# A minibinder for an InlB B-repeat-containing protein

The starting design is a 90-residue minibinder that rests its first and third helices against a surface made mostly of loops on its target, an InlB B-repeat-containing protein from Paenibacillus agaridevorans. Every structure here is predicted, and every verdict on binding is computed from those structures rather than measured.

Target sequence: LYAQWTENPTYTMTYNGNGSTGGTAPLDSEAYEAGETVNVLGKGTLVKVGHTFAGWNTLANGTGTNYSAGATLTMGAANVTLYAKWT

Starting design: SSKEERKELNIMVNGYIEALDVILTEVKDPKELLEIAKEALEVLLEMGASKEYIQNLKTYFEDKRDKSDDPELKKAFDEAVKIYEKELNQ

A model of the two together, with the target as the first chain:
């Protein structure tokens, strides 16, 4: 028998405009292993008329974990979507 | 090092696109707008940005085209879209 090796699973970061009315979300094209550090991106070109961008949250309704642009996030064993917060 | 370099590239490309949006929002001349869009494509290519970033910026120009009421600006944005689409198909 030979030792068997598999590549560690990887996960993605996705940014969702969460009711934005224009522009595009930033793109993170990197594949992250669990435990890797993610640098949280800015708002890209997202706009929501009548609102101001207020960072990101792990839940669309804003009740999860908040992350500011430029913060760090430790990747877990799942894909992560960050939802824009609008005030 | 290679992963860290790619992560830094992601930050730089997204920051560049954010800065472009600020500039393009102030530009009123369709010819200048198109010149900036062409330069931005060359900058993305020179930085080594993946095709996903070129697609992201193409989508940005599609949104601007669709939302503009000025026929000359719509035409300029549409020309930018065509230039980006051509690059993506290479």
């Amino acid at each position: 028998l030979y030792a068997q090796w598999t590549e560690n699973p990887t996960y993605t970061m996705t940014y969702n405009g969460n009711g934005s009315t224009g522009g595009t979300a930033p793109l993170d094209s990197e594949a992250y292993e669990a435990g890797e550090t993610v640098n949280v991106l800015g708002k890209g070109t997202l706009v929501k008329v009548g609102h101001t961008f207020a960072g990101w949250n792990t839940l669309a309704n804003g009740t999860g974990t908040n992350y500011s642009a430029g913060a760090t996030l430790t990747m877990g064993a799942a894909n992560v979507t960050l939802y824009a917060k609008w005030t | 090092s290679s992963k860290e370099e790619r992560k830094e590239l992601n930050i730089m490309v997204n920051g560049y696109i954010e800065a472009l949006d600020v500039i393009l929002t102030e530009v009123k001349d369709p010819k200048e707008l198109l010149e900036i869009a062409k330069e931005a494509l060359e900058v993305l290519l020179e930085m080594g940005a993946s095709k996903e970033y070129i697609q992201n910026l193409k989508t940005y120009f599609e949104d601007k085209r669709d939302k503009s009421d000025d026929p000359e600006l719509k035409k300029a944005f549409d020309e930018a879209v065509k230039i980006y689409e051509k690059e993506l198909n290479q």

On helix 1, K3 and R6 form salt bridges in the acidic patch of target E30 and E36, while K7 lies against target Y32. Further along, N14 hydrogen-bonds to the backbone of target L27, and E18 and D21 meet target G44 and T45. Helix 3 follows the target loop from T21 to L27, using Y53, N56, T59, D63 and K67, with Y60 resting on target T45.

Each mutant is made from the best design so far, the incumbent, and compared with it. Target residues are identified as such; all others belong to the binder.

(1) E18S with Y53K ranks far worse than the starting design. Both new residues keep the old contacts, including backbone hydrogen bonds: S18 with target G44, and K53 with target L27. Elsewhere, N14 leaves target P26 and D63 leaves target G22, while E52 gains a bond to target S29. These modest shifts do not readily explain so large a fall.

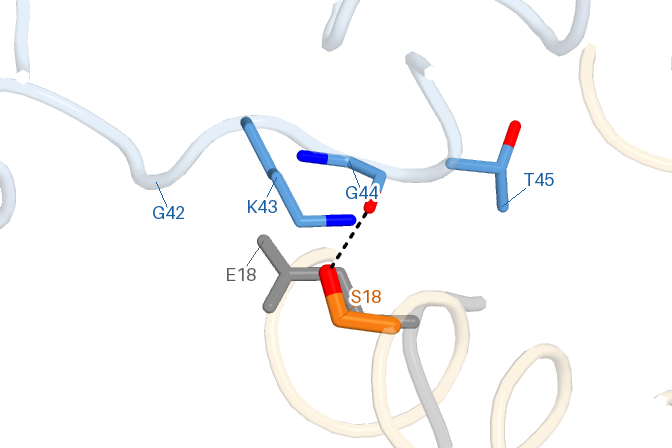
E18S beside target G42 to T45, with the old side chain gray, the new one orange and target residues blue. In every panel, a dashed line is a polar contact in that particular model; the discussion ignores those that don't recur across predictions.

(2) With K7R and E52A, computed binding goes up, and this mutant becomes the incumbent. R7 still lies against target Y32, but now forms salt bridges with target E30 and E36 and bonds to the backbone of target A31 instead of T37, taking over several contacts from K3. Arginine's broad guanidinium group suits multiple partners. E52A removes a peripheral negative charge near target L27, which may also help against an acidic surface.

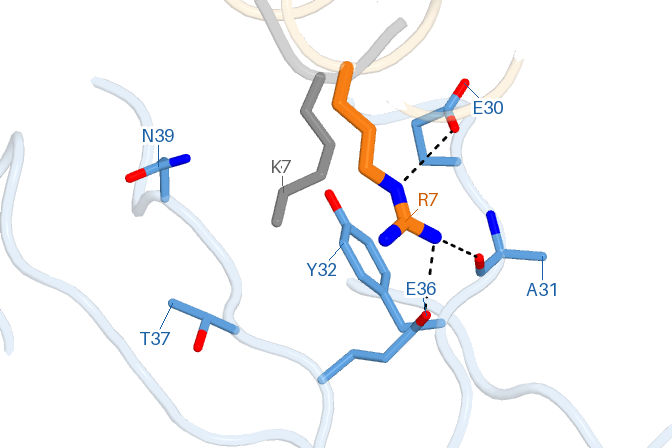
K7R among target E30, A31, Y32, E36, T37 and N39.

(3) D21S, Q55N and N56H together are expected to enhance affinity, and all three are carried forward. H56 keeps the asparagine's hydrogen bond to the backbone of target A25 and extends its packing from target L27 to P26, plausibly because a flat ring fits well against proline. S21 touches target T45 as the aspartate does, and position 55 has no stable partner in either form. Y53 gains backbone bonds to target L27 and S29, while N10 switches from target D28 to E30.

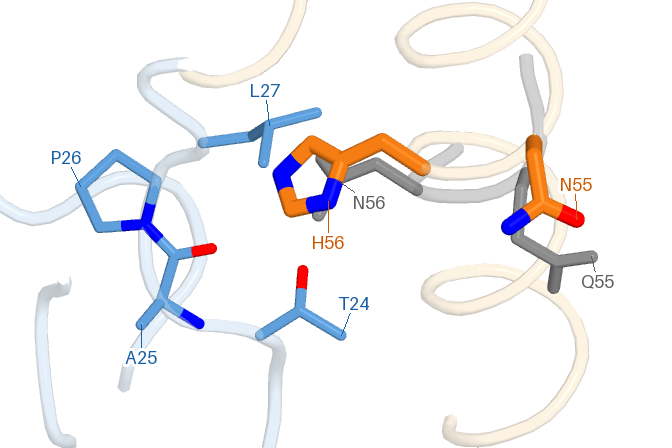
N56H and Q55N with target T24, A25, P26 and L27.

(4) R7Q, I17F and K67S send computed binding sharply down. The neutral Q7 hydrogen-bonds to target T37 and N39, giving up both salt bridges and the contact with target Y32. The short S67 no longer reaches target G22, and F17, like the isoleucine, only grazes target T45. Lost charge pairing is a likely contributor, though the mutations cannot be separated.

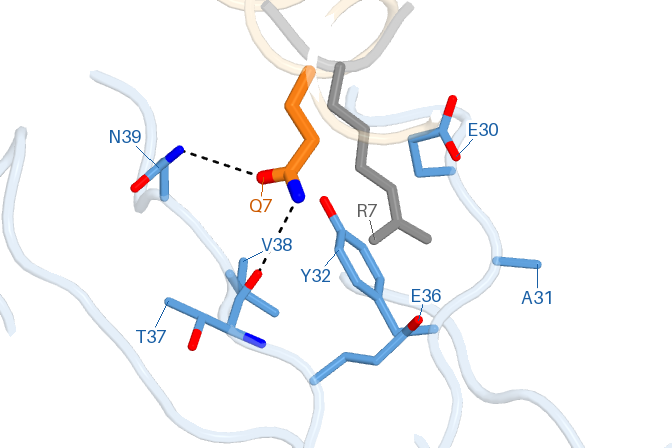
R7Q with target E30 to Y32 and E36 to N39.

(5) The mutant carrying L24V, Y53F and T59K ranks about level with the incumbent, which is retained. Without its hydroxyl, F53 loses the backbone bonds to target L27 and S29, yet its ring still sits against both. Position 24 has no lasting target contact, and position 59 remains marginal at target T24. The ring at 53 may therefore matter more than the hydroxyl, although new N10 contacts with target D28 and S29 could be compensating.

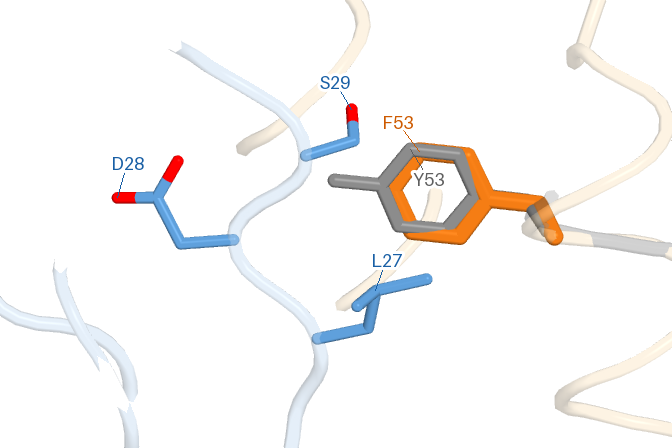
Y53F beside target L27, D28 and S29.

(6) K3E, R6N and E18D are expected to reduce affinity greatly. The complex cannot be modelled with confidence, so the new contacts are unknown. In the incumbent, K3 pairs with target E36, R6 pairs with target E30, and E18 lies on target G44. Reversing one positive charge and removing another probably leaves helix 1 poorly matched to the acidic patch.

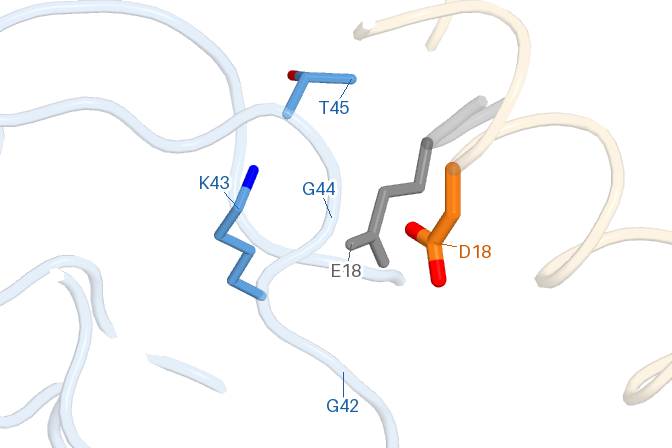
E18D near target G42 to T45, with the mutant laid onto the incumbent's pose.

(7) Combining R7E with N10L lowers computed binding steeply. E7 loses the arginine's salt bridges and only skims target Y32, T37 and N39. L10 trades a hydrogen bond to target E30 for packing against target D28, E30 and L41. Both changes look chemically unsuitable, since one brings like charges together and the other sets a nonpolar group beside two carboxylates.

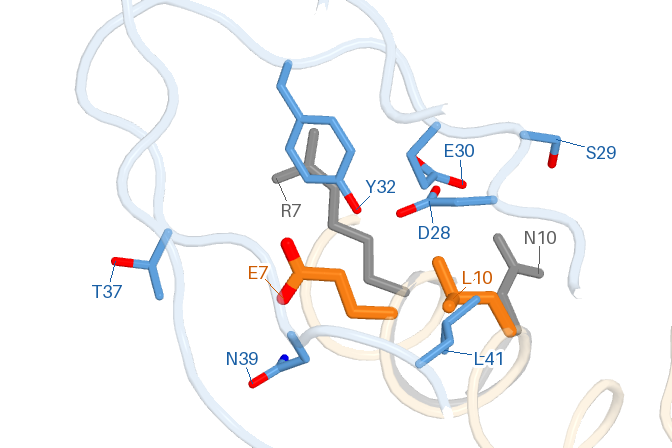
R7E and N10L with target D28 to E30, Y32, T37, N39 and L41.

(8) E18R, A52M and Y60F yield a mutant that ranks far worse, with no reliable placement on the target. The mutations reverse the charge beside target G44, add bulk near target L27, and remove the hydroxyl from the ring that contacts target G23 and T45. Without a trustworthy structure, the cause remains open.

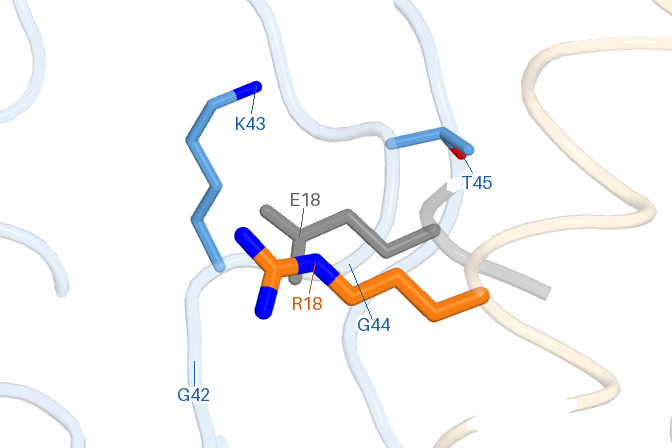
E18R with target G42, K43, G44 and T45.

(9) For R6M with Y53D, computed binding goes down by a wide margin. M6 cannot form the salt bridge to target E30, and the neighbouring R7 also loses its bridge to that residue. D53 keeps only a glancing contact with target L27, where tyrosine packs and hydrogen-bonds at both target L27 and S29. Both helices thus lose contacts as the binder becomes more negative.

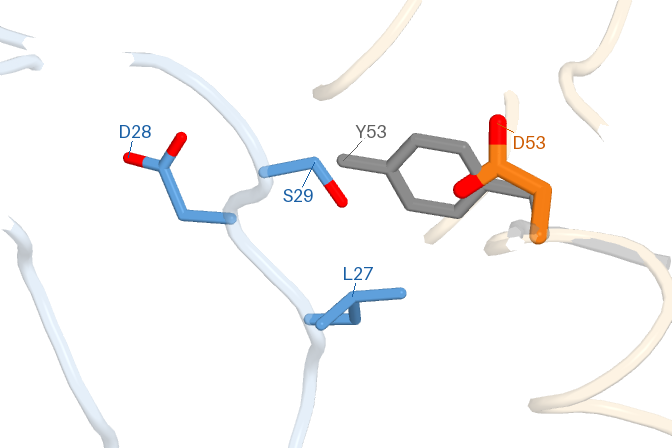
Y53D next to target L27, D28 and S29.

(10) R7K with Y53F ranks worse. K7 returns to its starting arrangement at target Y32 and T37, and K3 resumes its contacts with target E30 and A31. F53 touches only target L27. Because Y53F is tolerated in mutant 5, albeit with different companions, the result suggests that positive charge alone does not replace arginine at position 7.

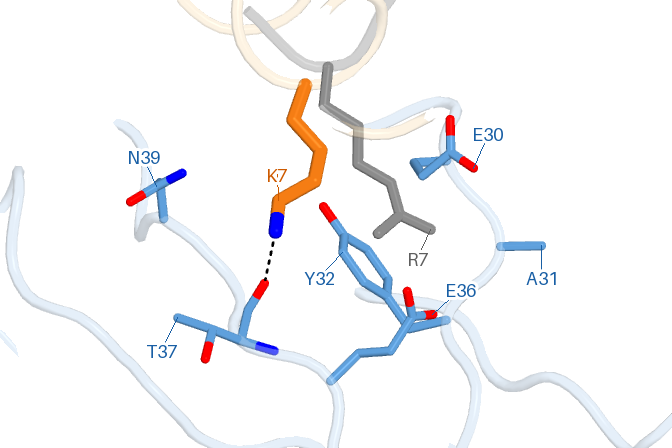
R7K among target E30, A31, Y32, E36, T37 and N39.

(11) A large reduction in affinity is expected from N14E, Y53D and H56N. D53 again sheds nearly all the tyrosine's contacts. N56 hydrogen-bonds to target T24 and A25 but lacks the histidine's packing against target P26 and L27. E14 does touch those two residues and keeps its backbone bond, but this apparently cannot offset two lost rings and two added negative charges.

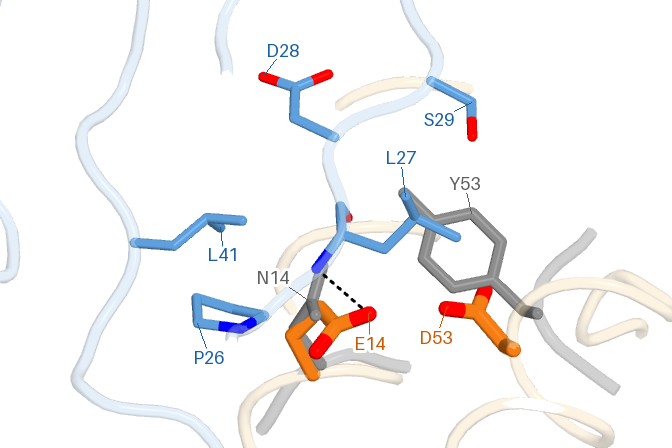
N14E and Y53D with target P26 to S29 and L41.

(12) R7E paired with T59E ranks far below the incumbent. E7 once more forfeits the interactions with target E30, A31 and E36, whereas position 59 stays at the fringe of target T24. The resemblance to mutant 7, which has a different second mutation, supports the inference that the acidic patch disfavors a carboxylate at position 7.

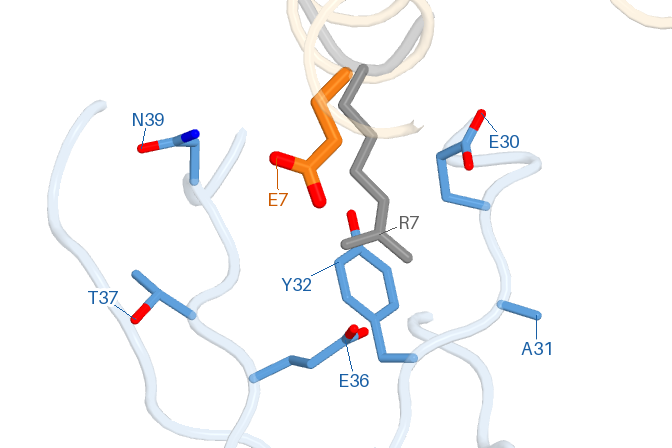
R7E with target E30, A31, Y32, E36, T37 and N39.

(13) With R6N and Y60L, computed binding drops heavily. N6 still touches target E30 but has no charge for a salt bridge. L60 loses target G23 and scarcely reaches target T45, and K67 comes away from target G22. A broad aromatic face probably covers this glycine-rich surface better than branched leucine, though either mutation could account for the drop.

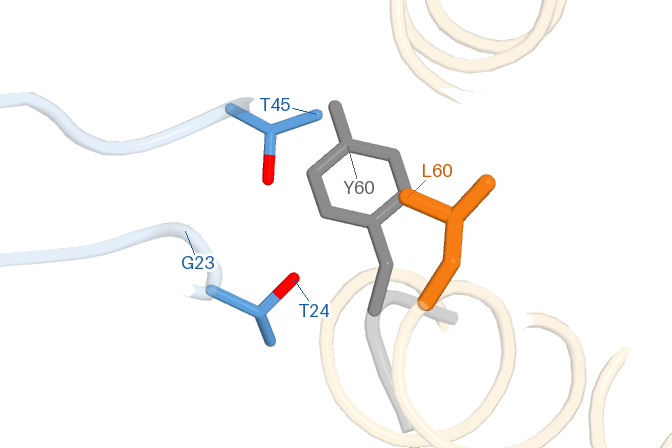
Y60L beside target G23, T24 and T45.

(14) I11V and H56Q are expected to reduce affinity. Valine, one carbon smaller, only brushes target N39 and L41, where isoleucine rests against target N39. Q56 preserves the backbone bond to target A25 but not the packing on target P26 and L27. Both mutations thin the interface, suggesting that close surface contact counts even when the hydrogen bond survives.

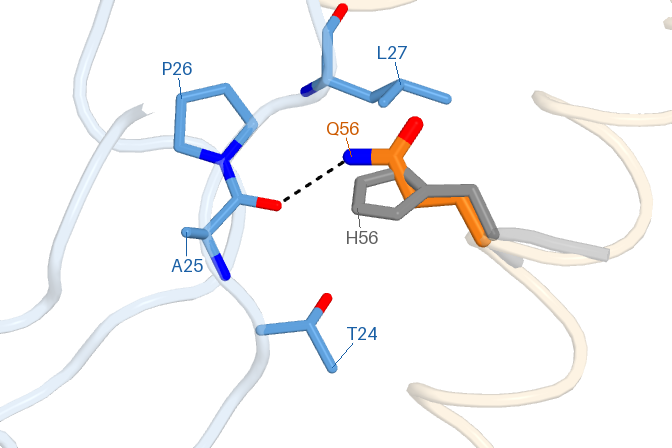
H56Q along target T24, A25, P26 and L27.

(15) The combination of Y53S, Y60R and K67F ranks much worse, and no dependable binding arrangement emerges. It replaces both interface tyrosines of helix 3, which in the incumbent cover target L27, S29, G23 and T45, along with the lysine at target G22. Losing so much aromatic packing is a plausible cause, inferred from the old contacts alone.

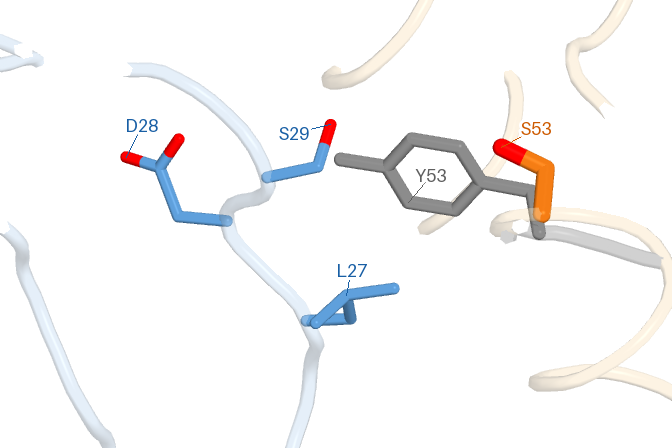
Y53S near target L27 to S29, with the mutant superimposed on the incumbent's pose.

(16) S21D with A52D brings computed binding down. D21 still contacts target T45, and D52 gains packing against target S29, but R6 no longer packs against target E30 and Y60 leaves target G23. Both mutations restore negative charge at positions that are acidic in the starting design, so repulsion from the target may outweigh the added contact.

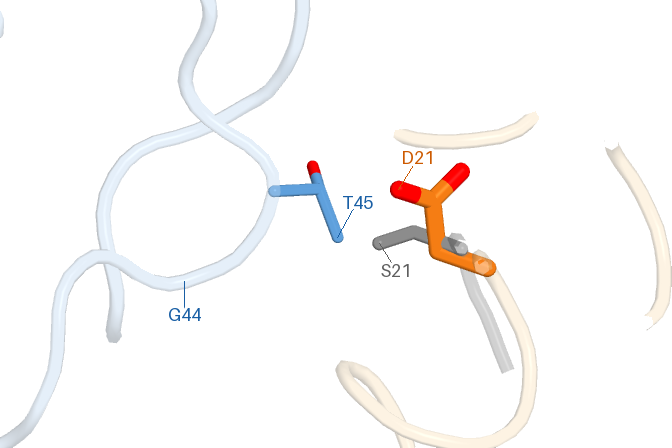
S21D beside target G44 and T45.

(17) E18I, S21L and T59N are expected to reduce affinity substantially. I18 stays on target G44, the larger L21 meets target T24 instead of T45, and N59 has no consistent partner. Back along helix 1, R7, I11 and N14 lose contacts with target A31, N39 and L41, respectively. The bulky nonpolar residues may be shifting how the whole helix sits.

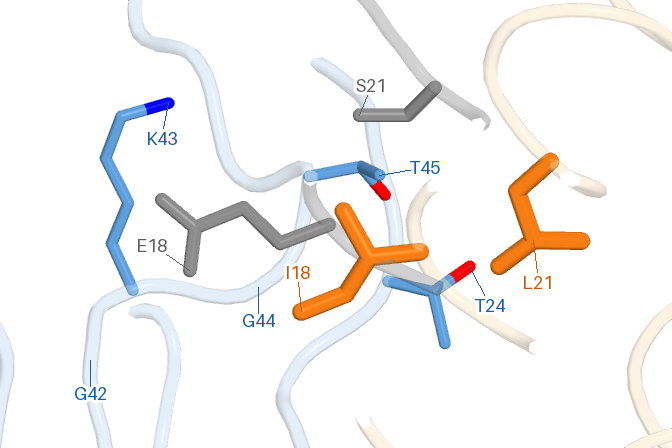
E18I and S21L with target T24 and G42 to T45.

(18) Y53N with K67L ranks far worse. Neither new side chain holds a contact, so position 53 releases target L27 and S29 and position 67 releases target G22. Between them, H56 exchanges its contacts with target A25 and P26 for target T24, suggesting that helix 3 slips along the loop.

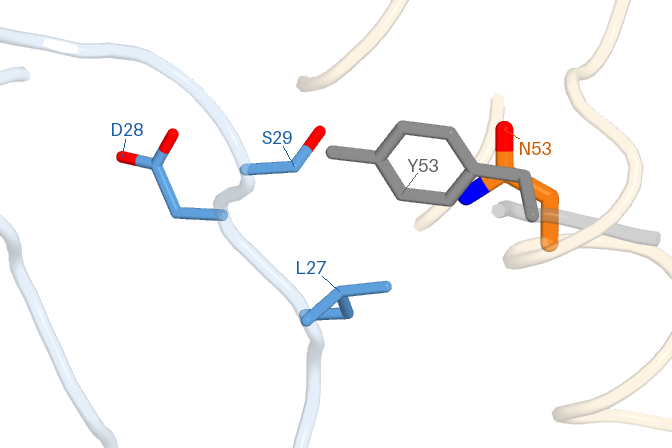
Y53N with target L27, D28 and S29.

The best design overall is mutant 3, which carries K7R, D21S, E52A, Q55N and N56H. It ranks far better than the starting design, and its interface is predicted with confidence.

Final design: SSKEERRELNIMVNGYIEALSVILTEVKDPKELLEIAKEALEVLLEMGASKAYINHLKTYFEDKRDKSDDPELKKAFDEAVKIYEKELNQ

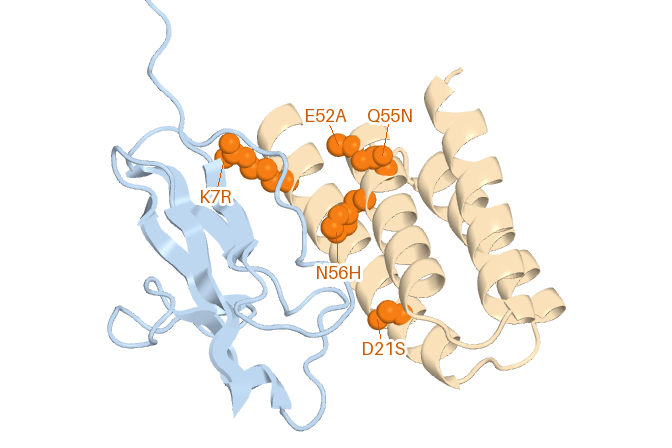
The final complex, with the target pale blue, the binder pale orange and side chains that differ from the start shown as orange spheres.

Since every mutant combines mutations, the preferences of single positions are inferences. On helix 1, the predictions favor a positive cluster of K3, R6 and R7 facing target E30 and E36, with arginine preferred to lysine at 7. They also favor keeping the hydrogen-bonding amides N10 and N14, isoleucine at 11 against target N39, and a small neutral residue at 21 beside target T45. Every mutant that replaces E18 ranks far worse, although its contacts do not show why.

On helix 3, the predictions favor rings laid against the target's loops: tyrosine, or perhaps phenylalanine, at 53 on target L27 and S29, histidine at 56 on target A25 to L27, and tyrosine at 60 on target G23 and T45. D63 and K67 complete this edge at target G23 and G22. The changes to avoid, by the same predictions, are neutralizing or reversing the positive cluster, adding acids near target L27 to E30, placing bulky nonpolar residues at 18 and 21, and exchanging the rings for nonaromatic side chains.